Side-chain swaps in a minibinder against a VOC family protein

A phenylalanine on one of the target's helices was the landmark of this site, with side chains from two binder helices gathered around it. The target was a VOC family protein from Actinomycetes, and the binder was an 80-residue helical miniprotein. All structures were computed, so every effect on binding is a prediction and not a measurement.

Target sequence: MRLSHVVLNAPDIDATRVWYETHLGFALSDTLAHPRMGQVMHFMRCNPQHHSMAIARGPHASLHHISFELRGLDEYMYGTGRLLRAGVRMIWGPGRHLAGDNTFSYFMDPHGNTVEYTTELEELDEDAWHPHVYDFSQPEVTDQWGTANPMNELVAKESFNDVDRGVFVAPPV

Starting binder: GLNLKERVEEIKKAAEEGDDDRFIELLKETLLDAEKAFARGELNEKEKAVMYALNYVLMGEPDPPAQADAIVERLESLLR

Folding the sequences together gives this model.
Amino acid sequence: MRLSHVVLNAPDIDATRVWYETHLGFALSDTLAHPRMGQVMHFMRCNPQHHSMAIARGPHASLHHISFELRGLDEYMYGTGRLLRAGVRMIWGPGRHLAGDNTFSYFMDPHGNTVEYTTELEELDEDAWHPHVYDFSQPEVTDQWGTANPMNELVAKESFNDVDRGVFVAPPV
Amino acid sequence: GLNLKERVEEIKKAAEEGDDDRFIELLKETLLDAEKAFARGELNEKEKAVMYALNYVLMGEPDPPAQADAIVERLESLLR
Repeated sequence: MRLSHVVLNAPDIDATRVWYETHLGFALSDTLAHPRMGQVMHFMRCNPQHHSMAIARGPHASLHHISFELRGLDEYMYGTGRLLRAGVRMIWGPGRHLAGDNTFSYFMDPHGNTVEYTTELEELDEDAWHPHVYDFSQPEVTDQWGTANPMNELVAKESFNDVDRGVFVAPPV
Repeated sequence: GLNLKERVEEIKKAAEEGDDDRFIELLKETLLDAEKAFARGELNEKEKAVMYALNYVLMGEPDPPAQADAIVERLESLLR
């Protein structure tokens, strides 16, 4: 198991994307858009994997989720099952995203953070890759397998995660 | 300031009139206004729950006008 990617919330995902492209050499892999809400997520890479990070639309800066990569589908499903048997709260999954073609099981930690188990994140041919804009309102975009529970208010809440008031709170950007 | 009880009454009226475009527009305007108030630290816990529900409806519900009665009931219950 290793760290796969992190997802951050930001109020201006285009400006944040440009900052990472300009200063850290990230490249855009894909974008999610919603017919009612416009562009809602940019997937970005700093290596051939489809994404090392994503930037999600939210009212201020916060952590959306962290993701850990397991070694193939068997380890992913065993890990998911072990957490479920231990009583760890799963908010969404198991399923398979279209953008990045990776599996997902989202769990809640004791502090309300979203933690993901994933595997099979797509490795891109960067010379041939062209970013897509996917329609996030289509069920097959969020879950190609159709096995996950429906999207719900707990999943939607991750766009609004509060900063811990016990630490420095930066102003909204 | 933002008054979510008044906004939910406007949303309810649009639902009762069958004005689907207005219903969606009011949901979106209310979410965007709630997000601004949230960023300023101006929402209480009930109001945050309404904001979360609006985000779910706009992002996750395939056809919000078809579920208008259930959506309005949910929003009203969160503010009681």

That phenylalanine was F160, met by the binder's second and third helices. Other binder residues reached the target's H34, R36 and M37, and the stretch from M151 to E153. Each variant was made from and compared with the working design, the best one so far.

The first variant swapped F to Y at position 38, Y to E at 56 and P to R at 64. F38, in helix 2, had touched target P59, H60, F160 and D162; Y56, in helix 3, target M151 through E153; and P64, in helix 4, target R36. It came out behind in the prediction, with no reliable placement on the target. Like charges near E153 and R36 may have been unwelcome.

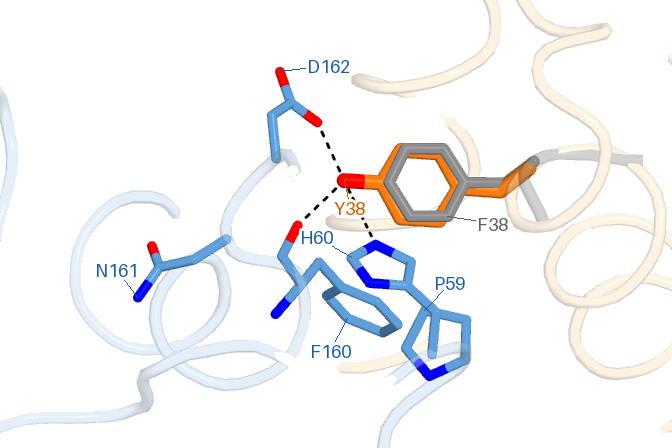
F to Y at position 38, with the old side chain gray, the new one orange and target P59, H60, F160 and D162 blue. Dashes in these pictures mark polar contacts in a single prediction; the text follows the consensus of the predictions, so the two can differ.

Next came A to F at position 39, Y to Q at 52 and N to Q at 55. A39 had grazed target P59, H60 and P172. In helix 3, Y52 had lain against target K157 and F160, while N55 touched F160 and hydrogen-bonded to the target's A156 backbone. This was a poorer predicted binder. Its pose was uncertain, and no single swap could be blamed.

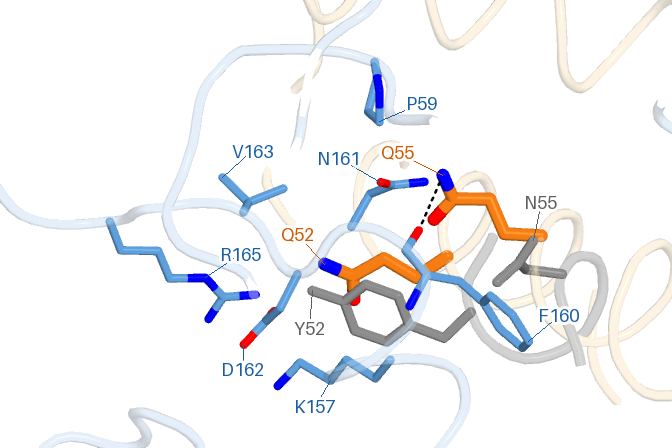
Y to Q at position 52 and N to Q at 55, near target P59, K157 and F160.

M to F at position 59 changed a helix 3 residue that nestled among target H34, M37, V40 and F136, its backbone hydrogen-bonded to H34. The variant came out ahead in the prediction and became the working design. The ring kept those contacts and added target R57, perhaps offsetting the loss of binder N55's bond to A156.

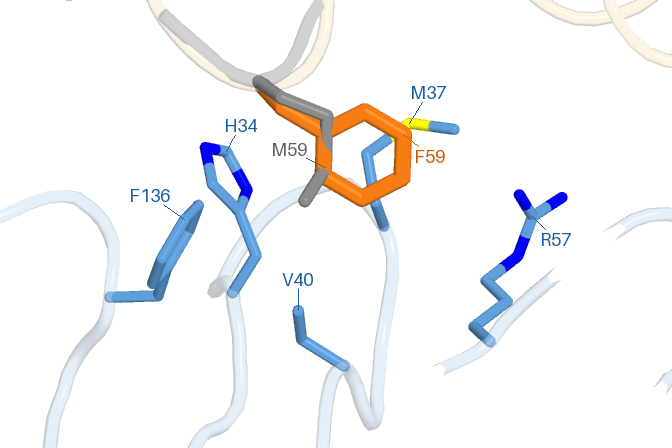
M to F at position 59, among target H34, M37, V40, R57 and F136.

N to S at position 55 was paired with Y to H at 56. N55 had rested on target A156 and F160, and Y56 on M151, N152 and E153. The result was a far better predicted binder, and both swaps were kept. S55 still touched F160, and H56 touched N152 and E153. Contacts alone did not explain the gain, though smaller side chains may have let the helix settle more comfortably.

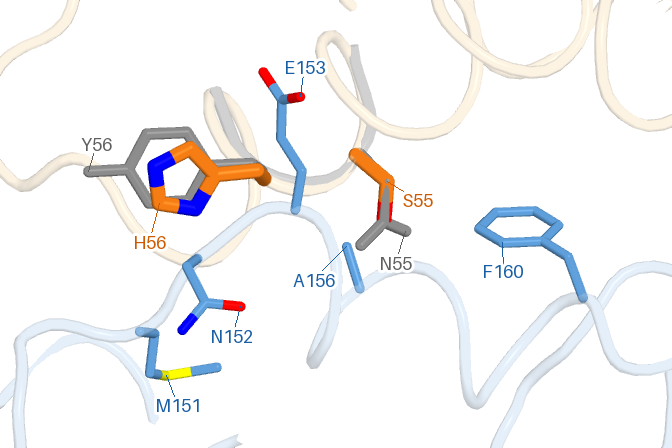
N to S at position 55 and Y to H at 56, beside target M151, N152, E153, A156 and F160.

S to Y at position 55 then replaced the serine lying against target F160. In the prediction it fell far behind. Tyrosine reached target P59 as well as F160, and binder H56 gained a hydrogen bond to the target's M151 backbone. The ring may have crowded the site despite adding contacts.

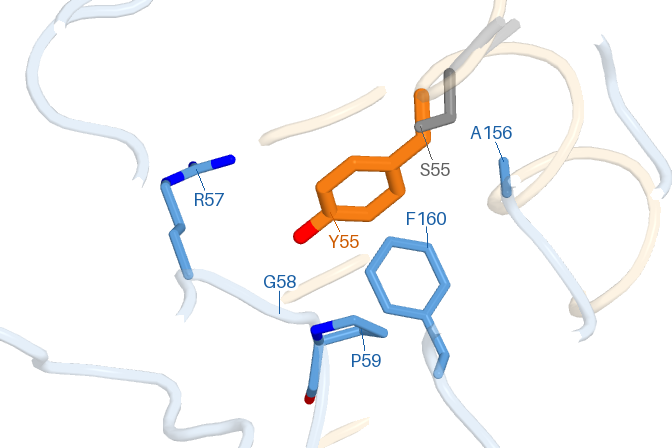
S to Y at position 55, with target R57, P59, A156 and F160.

Another variant combined E to Q at position 35, where helix 2 met target P59 and F160, with Y to F at 52, against target K157 and F160. It was a far poorer predicted binder. Both residues kept their partners, although binder A39 lost target P59. The glutamate's charge or the tyrosine's hydroxyl may have mattered, but the contacts did not show how.

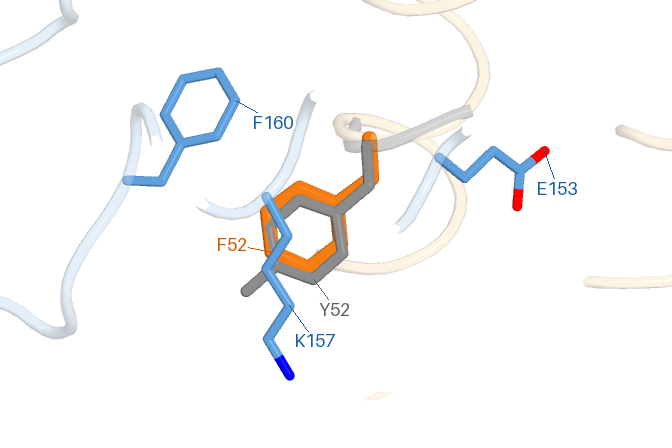
Y to F at position 52, near target E153, K157 and F160.

A to Y at position 53, L to Q at 58 and P to S at 64 went in together. A53 had touched target E153 and P64 target R36, while L58 leaned on target M37 and made backbone hydrogen bonds to H34 and R36. The prediction put this variant far behind. The binder shifted, with Q58 bonding to target T142 and the F136 backbone, Y53 only skimming the surface and S64 losing steady contact. Helix 2 also lost contacts. Removing the greasy leucine or enlarging residue 53 could have unseated it.

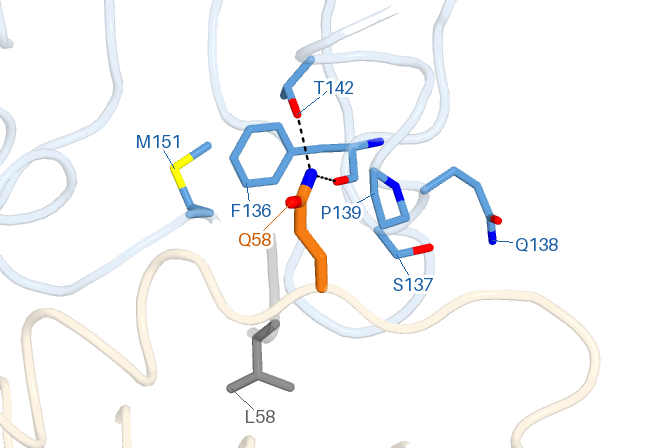
L to Q at position 58, with the old binder laid onto the new pose near target F136, S137, P139 and T142.

A to S at position 39 added a hydroxyl where helix 2 touched target P59. The variant came out about level in the prediction and was not kept. Serine only brushed P59 and H60, suggesting a peripheral position.

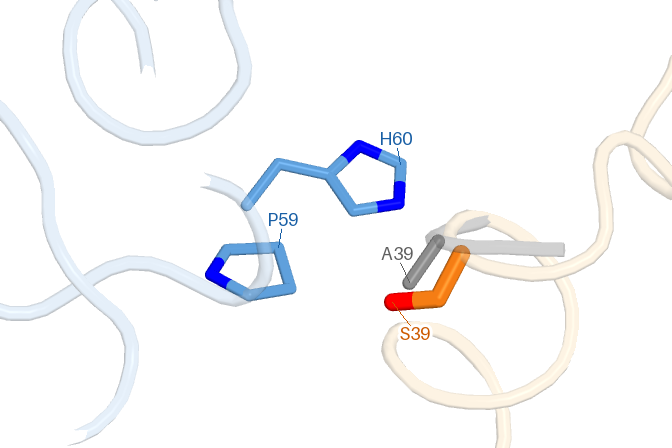
A to S at position 39, beside target P59 and H60.

The next variant carried F to Y at position 38, Y to E at 52 and H to N at 56. On the target, F38 had covered P59, H60 and F160; Y52, K157 and F160; and H56, N152 and E153. It proved a much poorer predicted binder. N56 kept the same partners and Y38 hydrogen-bonded to target D162, but both Y38 and E52 let go of F160. The new bond probably could not replace that aromatic packing.

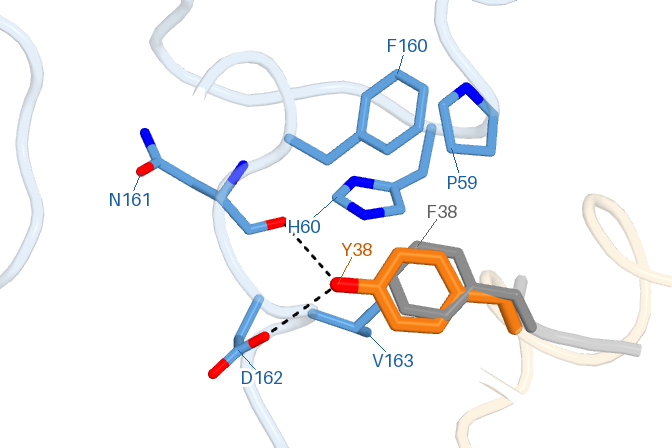
F to Y at position 38, with target P59, H60, F160 and D162.

F to P at position 38 and R to A at 74 replaced the ring against target P59, H60 and F160 and the helix 4 arginine salt-bridged to target E153. The pair came out far behind in the prediction, without a dependable pose. Proline tends to disrupt helices and alanine cannot form a salt bridge, so either could have contributed.

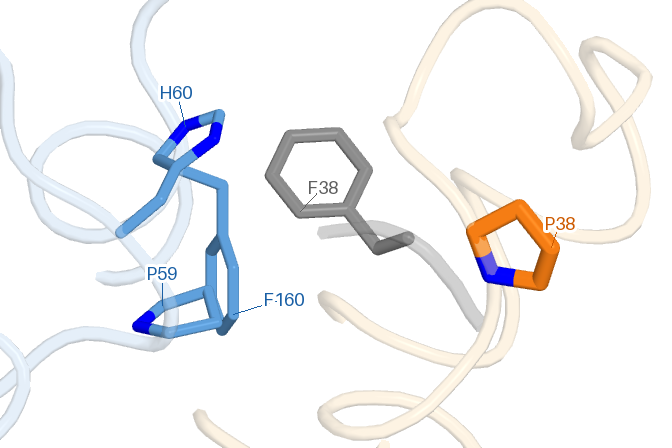
F to P at position 38, laid onto the earlier design's pose beside target P59, H60 and F160.

Then came L to F at position 31, F to H at 38 and L to R at 58. L31 had lightly touched target M37 and F160, F38 had sat on P59, H60 and F160, and L58 on M37. This was a far poorer predicted binder that could not be placed with confidence. More polar residues at 38 and 58 may have suited those nonpolar partners badly.

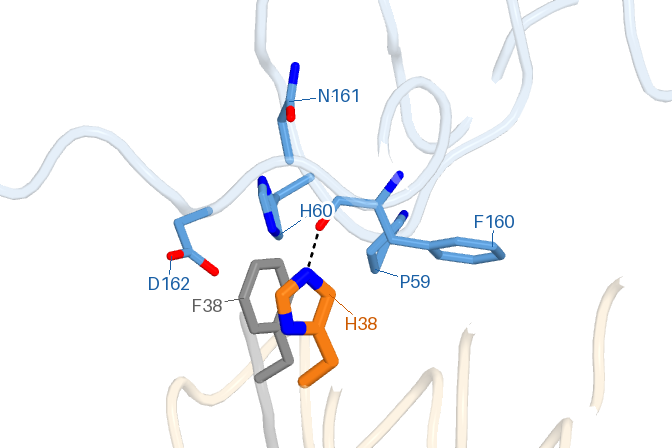
F to H at position 38, near target P59, H60, F160 and D162.

E to F at position 35 changed only the glutamate beside target P59 and F160. It landed far behind in the prediction. The ring touched the same residues, but binder F38 lost F160 and A39 lost P59, as though the added bulk had displaced its neighbours. Losing the charge may also have counted.

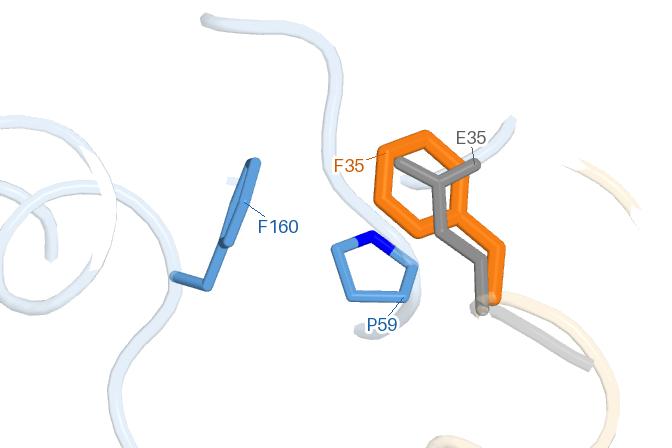
E to F at position 35, beside target P59 and F160.

Y to K at position 52 exchanged the ring against target K157 and F160 for a flexible, charged chain. That alone made a much poorer predicted binder, with no trustworthy pose. Lost ring packing and repulsion from K157 were plausible causes.

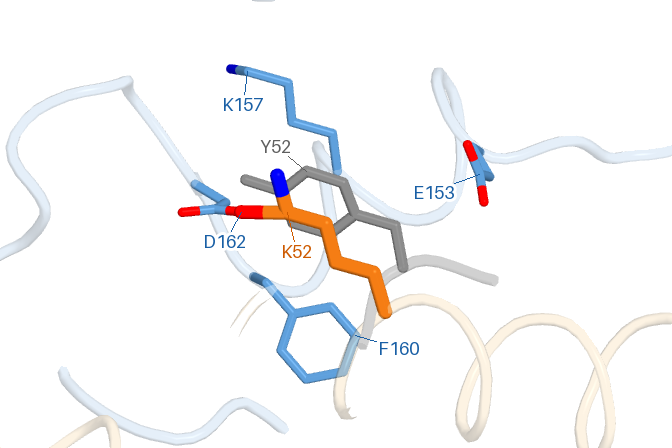
Y to K at position 52, with target E153, K157, F160 and D162.

E to A at position 17, V to A at 57 and F to M at 59 were tried together. E17, in helix 1, had no lasting target contact, V57 had grazed target R36, and F59 lay among target H34, M37, V40 and F136. This was a better predicted binder and became the working design. Neither alanine held a steady contact, while M59 touched H34 and M37 and regained a backbone hydrogen bond to H34 that F59 had by then lost. Since phenylalanine had earlier beaten methionine, the gain may have come from the alanines or from the changed surroundings of position 59.

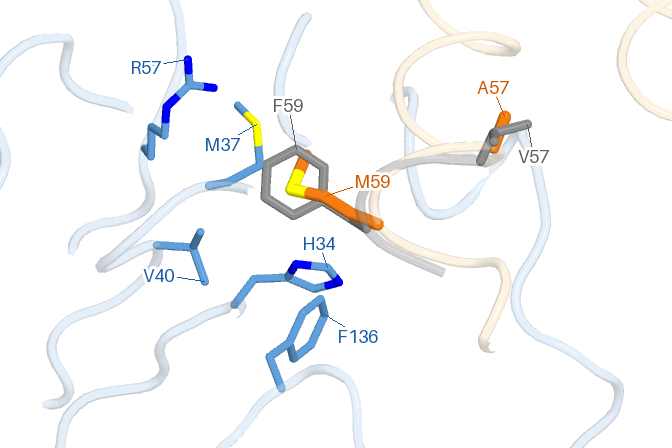
F to M at position 59 and V to A at 57, with target H34, M37, V40, R57 and F136.

E to S at position 61 altered a loop residue whose backbone hydrogen-bonded to target R36. Predicted binding was essentially unchanged, and the glutamate stayed. Serine made the same bond, presumably because it did not depend on the side chain.

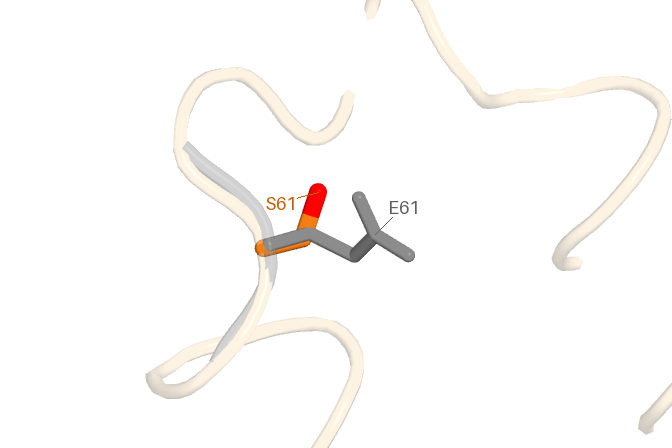
E to S at position 61 of the binder.

The best design overall carried E to A at position 17, N to S at 55, Y to H at 56 and V to A at 57, with methionine back at 59. It was a far better predicted binder than the start, with a confidently modelled interface.

Final binder: GLNLKERVEEIKKAAEAGDDDRFIELLKETLLDAEKAFARGELNEKEKAVMYALSHALMGEPDPPAQADAIVERLESLLR

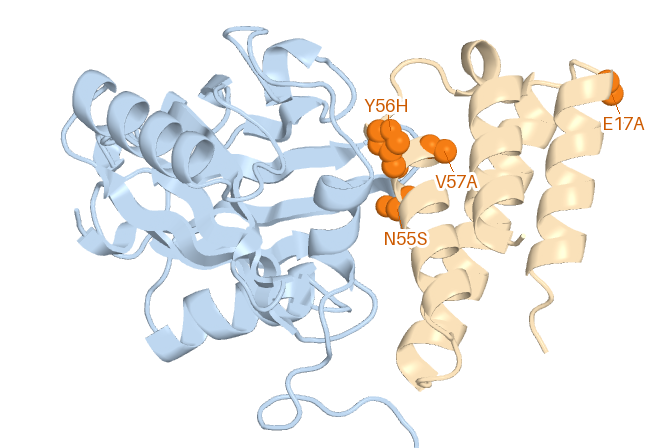
The whole final complex, with the target pale blue, the binder pale orange and side chains that differ from the start as orange spheres.

The predictions favored surrounding target F160 with phenylalanine at binder position 38, tyrosine at 52 and glutamate at 35, which also formed a salt bridge to target R57 in the final model. They preferred a small serine at 55, paired with histidine at 56. Along target H34, R36 and M37, they favored leucine at 58 and a hydrophobic residue at 59, supported by backbone hydrogen bonds, while binder R74 supplied a positive partner for target E153, though it was never tested alone. Positions 39 and 61 tolerated serine. The clearest things to avoid were large rings at 35 or 55 and lysine at 52, followed by combinations that put more polar residues at 38 or 58.